# Editing a nanobody against a Bacillus DUF4176 protein

A tryptophan on one loop of the target was the most distinctive residue of the binding site. Around it lay other aromatic side chains, histidines and several acidic residues. The target was a DUF4176 domain-containing protein from Bacillus, possibly a single domain of it, and the binder was a 119-residue nanobody.

Target sequence: MGQNLELELLPIGSVIMFKDWEHPLMVYGRKQMDSETKRTWDYVCCYFPHGNISSEYNFFLNHEDISSVLHLGFINEAELEFQKLFKKEVEEKR

Starting nanobody: QVQLVESGGGLVQAGGSLRLSCAASGSIFSVANLGWYRQAPGKQRELVAAITSRGRTNYADSVKGRFTISRDNAKNTVYLQMNSLKPGDTAVYYCNLEVLRRRYYVDYWGQGTQVTVSS

The predicted pose of the binder on its target:
């Protein structure tokens, strides 16, 4: 499985840039509901390499908010199987 | 909550040098964008120098070549080395810390330190 495989969402552990913010973030959750807004977001991120230091610095964002991907997270057979759930969910929504 | 405390201001002769320091509290200094702004009486606050978390710097044209911004993440401190000072540099200098918090940029400001350059 190479990085050429089409993924619905980035894998856990991916390191990304958010809009024009220069400090990288890391994906540690996907399709998560933010209890404050009651919205489901594509990703929950934290500062890289600091990690999830507090709720003040957990970032709920969508794929279109990502300006670049610095590192793609680990992909194995389990990850590819999990990705099918994301693809199925997208195809079934109106 | 971030607190910023500036130091190093004072009275200096034209042509002289000063080094301003700004110490920050908290654990997020290393992710932040940092800046120095200044405000002379009756004027608007203006950017003097900025440095990003990756170390990229930006200077106002009026201070290029004379001022140098730097940061020490181990000490949670940002510095402004001011050389070849001119009377026009007289102002209160403010430290700024900008950080992404959830989905918003948040700015924290120090109380300021006076720099007075005599001719």
């Amino acid at each position: 499985m190479g990085q050429n495989l089409e993924l619905e969402l980035l894998p856990i552990g991916s390191v990304i840039m958010f809009k024009d913010w220069e400090h990288p973030l890391m994906v540690y959750g996907r399709k998560q509901m933010d209890s404050e807004t009651k919205r489901t977001w594509d990703y929950v991120c934290c500062y890289f390499p600091h990690g999830n230091i507090s709720s003040e610095y957990n970032f709920f964002l969508n794929h279109e908010d990502i300006s670049s991907v610095l590192h793609l997270g680990f992909i194995n057979e389990a990850e590819l199987e999990f990705q099918k759930l994301f693809k199925k969910e997208v195809e079934e929504k109106r | 909550q971030v607190q910023l405390v500036e130091s190093g201001g004072g009275l200096v002769q034209a042509g002289g040098s000063l080094r301003l320091s700004c110490a920050a509290s908290g654990s997020i200094f290393s992710v932040a964008n940092l800046g120095w702004y200044r405000q002379a009486p009756g004027k608007q606050r203006e950017l003097v120098a900025a440095i990003t978390s990756r170390g990229r710097t930006n200077y106002a044209d009026s201070v290029k070549g004379r001022f140098t911004i730097s940061r020490d993440n181990a000490k949670n401190t940002v510095y402004l080395q001011m050389n070849s000072l001119k009377p026009g540099d007289t102002a209160v200098y403010y430290c700024n810390l900008e950080v992404l918090r959830r989905r918003y940029y948040v700015d924290y400001w120090g109380q300021g330190t006076q720099v007075t350059v005599s001719s």

All structures and binding effects were model predictions, and experiments might show something different. Residues are numbered sequentially along each chain, not by an antibody scheme. Each trial edited the current lead, initially the starting nanobody, and was compared with it.

## Trial 1: R102I

Binder R102, in CDR3, formed salt bridges with target D34 and E36, hydrogen-bonded to N58, and met E56 through both packing and a backbone hydrogen bond. With isoleucine there, the nanobody was predicted to bind more weakly. The variant could not be placed reliably on the target. A short hydrocarbon side chain cannot pair with carboxylates, which probably explained the loss.

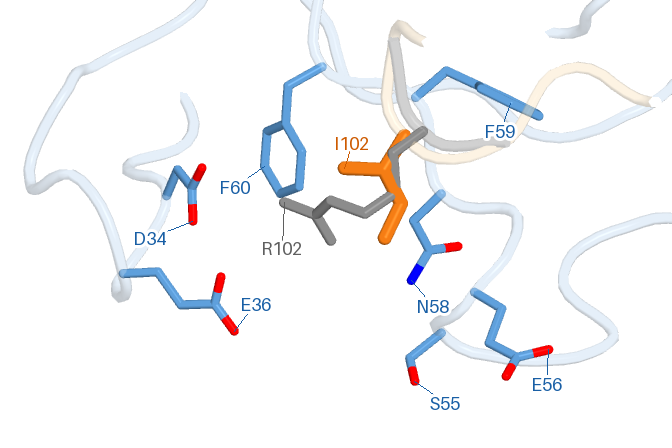
R102I near target D34, E36, E56 and N58, with the old side chain in gray, the new one in orange and target residues in blue. These views use one predicted model apiece and draw its polar contacts as dashes; the text follows the consensus of the predictions, so the two can differ.

## Trial 2: A32S and R101K

Binder A32, in CDR1, had no lasting target contact, while R101, in CDR3, lay against target E56 and Y57 and formed a salt bridge with E56. The modelled interaction was essentially unchanged, and the edits were not kept. S32 stayed clear of the target, and K101 reproduced the arginine's contacts, as might be expected of another long, positive side chain.

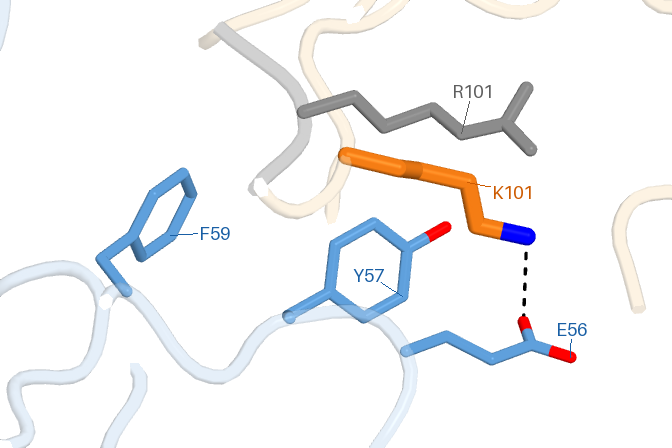
R101K beside target E56, Y57 and F59.

## Trial 3: S27R, N33D, R103G and Y105H

In CDR1, binder S27 grazed target I53, and N33 grazed W21. In CDR3, R103 rested on target W41, while Y105 lay against W21 and hydrogen-bonded to D20. Predicted binding weakened, and no dependable complex emerged. Lost packing or a more flexible CDR3 may have contributed, but the edits could not be separated.

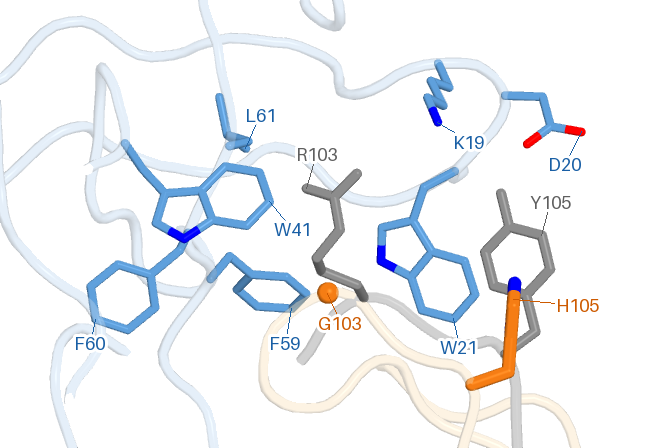
R103G and Y105H with target D20, W21 and W41.

## Trial 4: T52G, R56Q, R102Y and Y105D

Binder T52 and R56, in CDR2, held target E22 by a hydrogen bond and a salt bridge, respectively. R102 paired with target D34 and E36, and Y105 touched D20 and W21. The modelled interaction got weaker, leaving the binder's position uncertain. Removing positive charges from two acidic regions while adding a negative one near target D20 was a plausible cause.

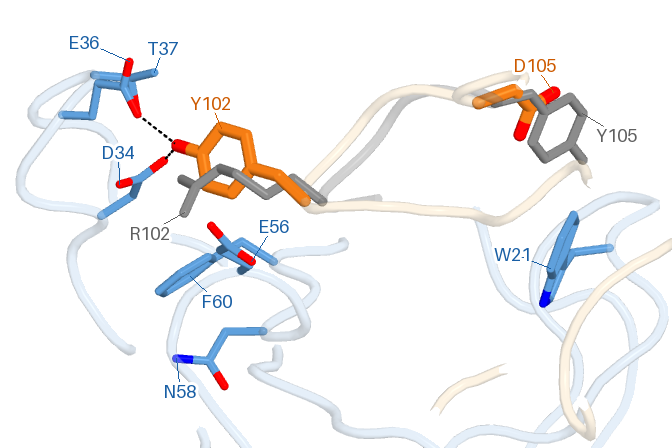
R102Y and Y105D with target W21, D34, E36 and E56.

## Trial 5: R54T

Binder R54, in CDR2, leaned on target M17 and hydrogen-bonded to the backbone of E22. Threonine made no appreciable difference to predicted binding and was not adopted. It only brushed target E22, suggesting that the arginine's contacts had contributed little.

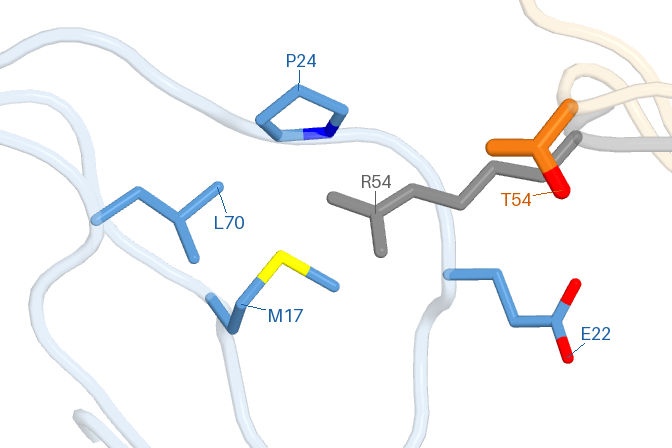
R54T near target M17, E22 and P24.

## Trial 6: E98L and Y105I

Binder E98, in CDR3, made only glancing contact with target W21, whereas Y105 packed against that ring and hydrogen-bonded to D20. Predicted binding held level, so the current lead stayed. L98 remained marginal, and I105 kept the W21 contact without the hydrogen bond. An aliphatic side chain apparently could stand in for the tyrosine.

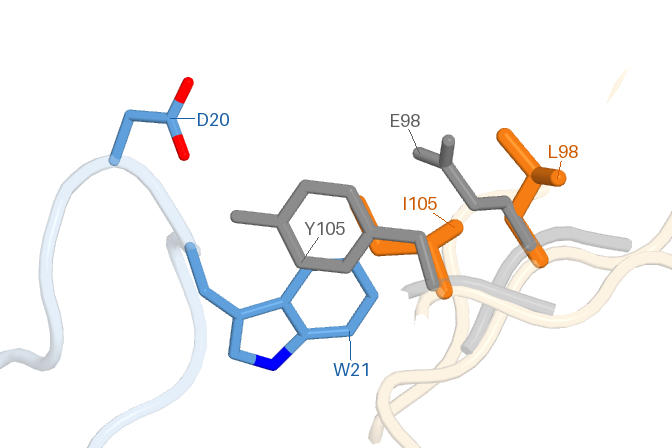
Y105I and E98L beside target D20 and W21.

## Trial 7: T52Y, V99R, L100W and R102F

Binder T52 hydrogen-bonded to target E22, V99 skimmed W21, Y47 and Y57, and R102 paired with D34 and E36. L100, in CDR3, nestled among target F18, W21 and F59, with its backbone hydrogen-bonded to Y47. This variant was predicted to bind more weakly and had no trustworthy placement. Larger side chains may have crowded the aromatic cluster, although losing R102, as in trial 1, could have sufficed.

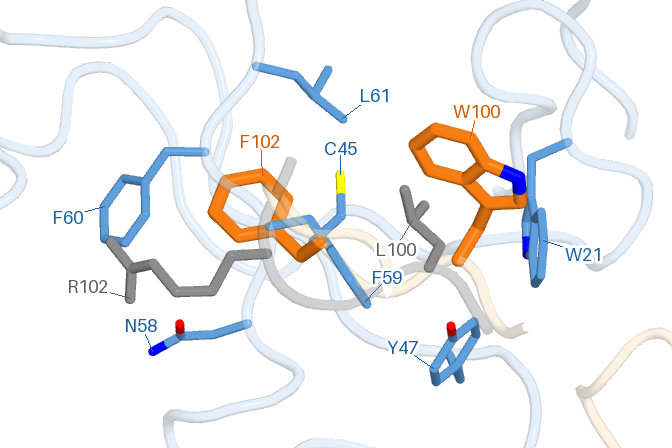
L100W and R102F near target W21, Y47, F59 and F60, with the variant laid onto the earlier design's pose.

## Trial 8: V31Y

Binder V31, in CDR1, fitted against target H23, Y47 and H50. Tyrosine weakened the modelled interaction, and the complex could not be resolved with confidence. Since this was the only edit, the space among those target rings probably suited a compact side chain better than another ring.

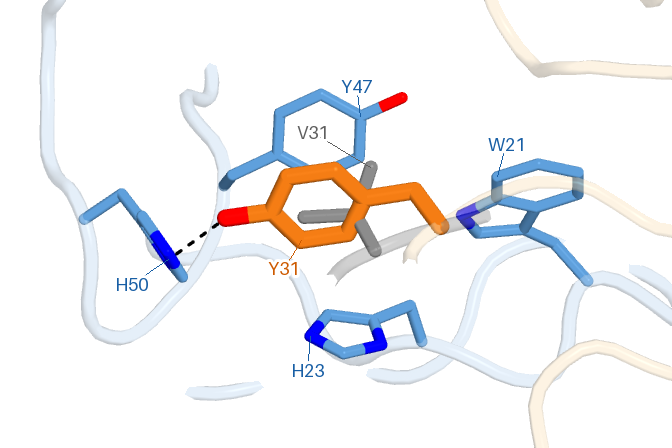
V31Y among target W21, H23, Y47 and H50.

## Trial 9: Y105N

Binder Y105 supplied a hydrogen bond to target D20 and packing against W21. With asparagine, predicted binding was about the same, and the edit was set aside. N105 lost the hydrogen bond and hardly reached W21, so neither contact appeared essential.

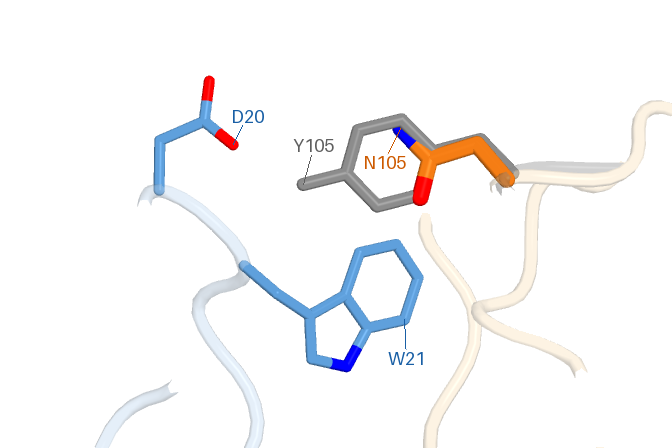
Y105N beside target D20 and W21.

## Trial 10: S27N, S53I, R54I and L100F

Binder S27 lightly touched target I53, binder S53 in CDR2 hydrogen-bonded to target H23, and R54 met M17 and E22. L100 occupied the target's F18, W21 and F59 cluster. Weaker binding was predicted, with no reliable binding geometry. Losing the serine hydroxyl at 53 or forcing a ring into the leucine's place could have been responsible, though neither was tested alone.

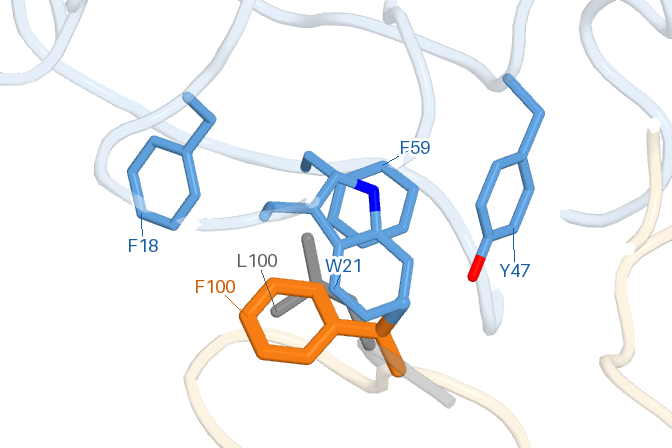
L100F among target F18, W21, Y47 and F59.

## Trial 11: R101E

Binder R101 lay along target E56 and Y57, forming a salt bridge with E56. After the charge reversal, the nanobody was predicted to bind more tightly, and this variant became the current lead.

E101 still packed against both residues but exchanged the salt bridge for a hydrogen bond to Y57. Elsewhere, binder R54 settled against target E22, and V31 lost contact with H50. A carboxylate is a good hydrogen-bond acceptor, and the bond to Y57 may have been worth more than the ion pair that arginine or lysine offered.

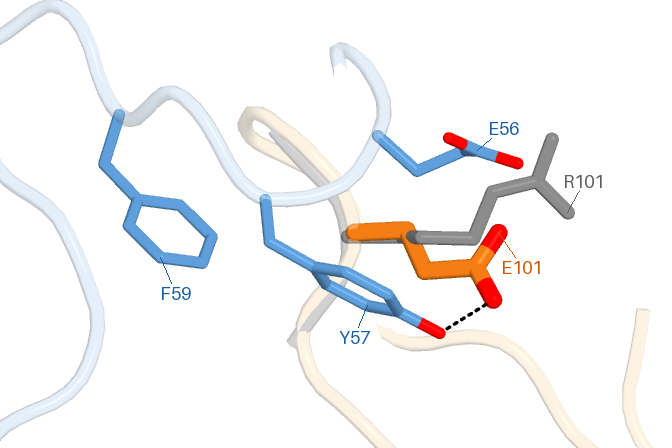
R101E beside target E56, Y57 and F59.

## Trial 12: I28V, S30R, R54Y and Y105F

In CDR1, binder I28 rested on target Y47 and Y57, and S30 hydrogen-bonded to H50. R54 contacted target E22, and Y105 contacted D20 and W21. The modelled interaction became much weaker, and no credible complex formed. Because positions 54 and 105 had tolerated other edits, suspicion fell on CDR1, though a bulky tyrosine at 54 could also have interfered.

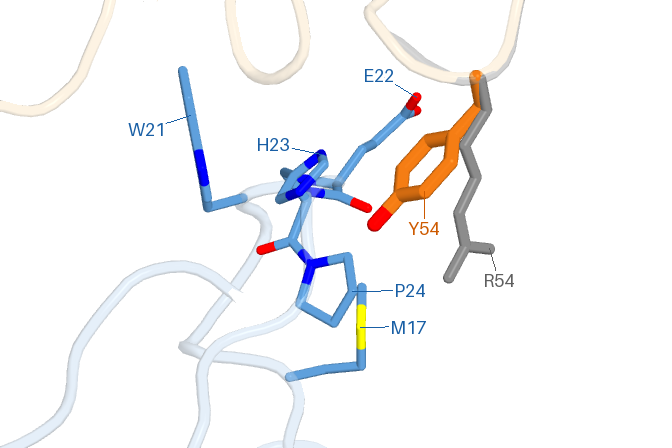
R54Y near target M17, E22 and H23, with the variant laid onto the earlier design's pose.

## Trial 13: T52V, V99A, L100R and Y105R

Binder T52 hydrogen-bonded to target E22, V99 lay against Y47, L100 sat in the aromatic cluster, and Y105 met D20 and W21. Predicted binding fell, and the binder's placement became uncertain. Burying a charge in the leucine's nonpolar surroundings was a likely cost, as was losing the threonine hydroxyl, but neither was isolated.

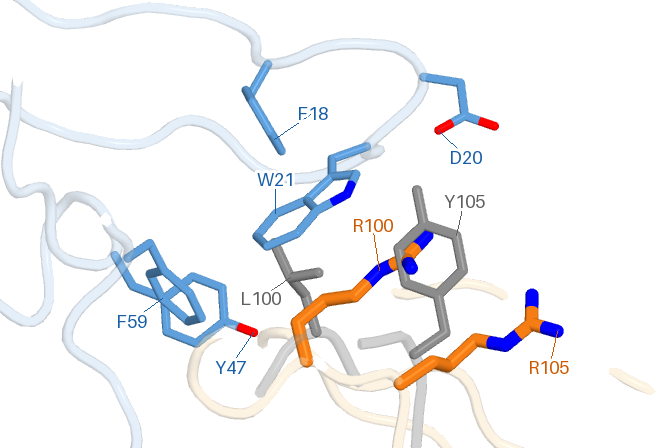
L100R and Y105R with target F18, D20, W21 and F59.

## Trial 14: S27M and Y105M

Binder S27 only skirted target H50 and I53, while Y105 retained its contacts with D20 and W21. The double edit was predicted to bind more weakly. M105 stayed against W21, and M27 just reached target Y57. Binder I28 gained contact with target H50 and I53, but E101 lost its hold on E56 and Y57. That indirect loss may have mattered more than the methionines' own contacts.

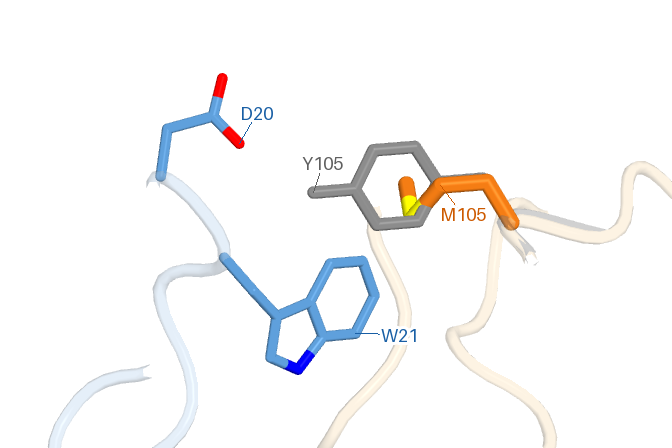
Y105M beside target D20 and W21.

## Trial 15: R54P and Y105I

Binder R54 packed against target E22 and hydrogen-bonded to its backbone, and Y105 engaged D20 and W21. The modelled interaction got stronger, and both edits entered the current lead.

P54 and I105 kept the packing against E22 and W21, respectively, without the hydrogen bonds. Binder S53 hydrogen-bonded to target H23, and R102 gained contact with F60, while E101 left E56 and R103 lost a salt bridge to D65. Proline may have steadied CDR2, but Y105I had earlier appeared only with a different partner, so the credit belonged to the pair.

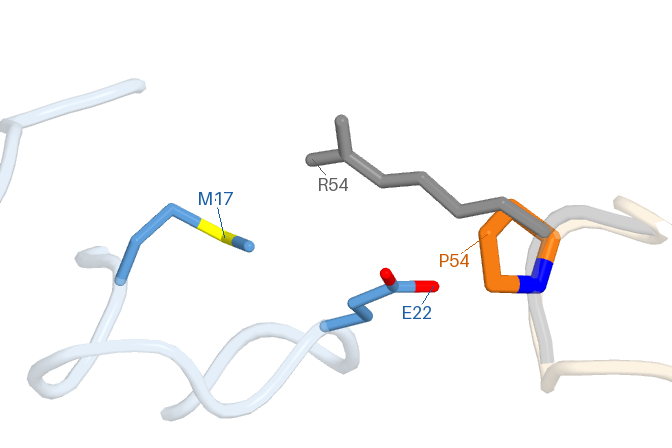
R54P beside target M17 and E22.

## Trial 16: I28V, P54S, E101K and I105E

Binder I28 contacted target Y47 and Y57, P54 lay against E22, E101 hydrogen-bonded to Y57, and I105 rested on W21. Predicted binding dropped sharply.

V28 kept only Y57, and S54 had no stable contact. K101 restored the salt bridge to target E56 but lacked the Y57 hydrogen bond. E105 still touched W21 but brought a negative charge close to D20. Repulsion and lost contacts probably added up, outweighing a regained salt bridge between binder R103 and target D65.

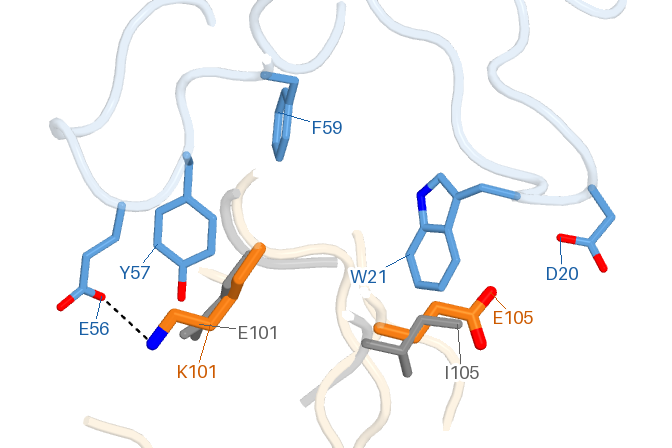
E101K and I105E with target D20, W21, E56 and Y57.

## Trial 17: S27W, A32S, E98R and Y104D

Binder S27 lay at the fringe of target H50 and I53, E98 grazed W21, and neither A32 nor Y104, in CDR3, made a persistent contact. The variant was predicted to bind more tightly and replaced the current lead.

W27 spread across target Y47, H50, I53 and Y57, whereas R98 remained marginal and S32 and D104 stayed off the target. Binder N33 gained packing against target W21, and V99 lost Y47. The broad indole ring offered the most visible explanation, since it covered a patch that serine scarcely reached, but contributions from the other edits could not be excluded.

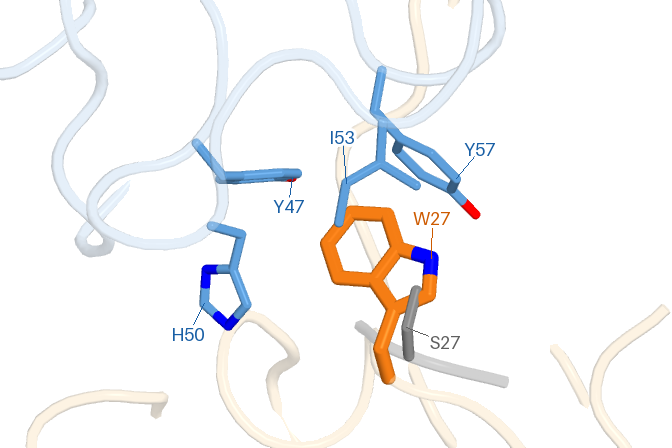
S27W with target Y47, H50, I53 and Y57.

## The resulting design

The best design overall came from trial 17 and carried S27W, A32S, R54P, E98R, R101E, Y104D and Y105I. It was predicted to bind far more tightly than the starting nanobody, although its modelled interface was only moderately confident.

Final nanobody: QVQLVESGGGLVQAGGSLRLSCAASGWIFSVSNLGWYRQAPGKQRELVAAITSPGRTNYADSVKGRFTISRDNAKNTVYLQMNSLKPGDTAVYYCNLRVLERRDIVDYWGQGTQVTVSS

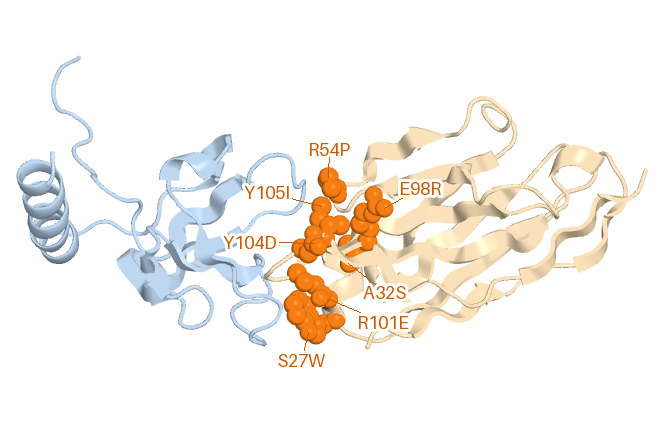
The final complex, with the target in pale blue, the binder in pale orange and side chains that differ from the start as orange spheres.

## What the predictions favored

The predictions favored nonpolar side chains fitted to the target's aromatic surface. Binder L100 sat among target F18, W21 and F59, and compact V31 lay against H23, Y47 and H50. At the edge, I28 met target Y57, and there was room for a large ring at binder position 27, although tryptophan was never tested alone.

The preferred charge depended on location. Binder R102, joined by R103 in the final model, paired with target D34 and E36, and every variant lacking R102 was predicted to bind more weakly. At binder position 101, however, a glutamate hydrogen-bonded to target Y57 was favored over a positive residue paired with E56. Binder T52 and R56 held target E22, while serines 30 and 53 hydrogen-bonded to H50 and H23, though none of these was edited in isolation. Positions 54 and 105 were more permissive, with proline and isoleucine favored together.

The clearest things to avoid were removing R102 and putting a bulky ring at binder position 31. Combined edits also argued, less firmly, against an aromatic or charged residue at 100, shortening I28, and placing an acid at 105 beside target D20.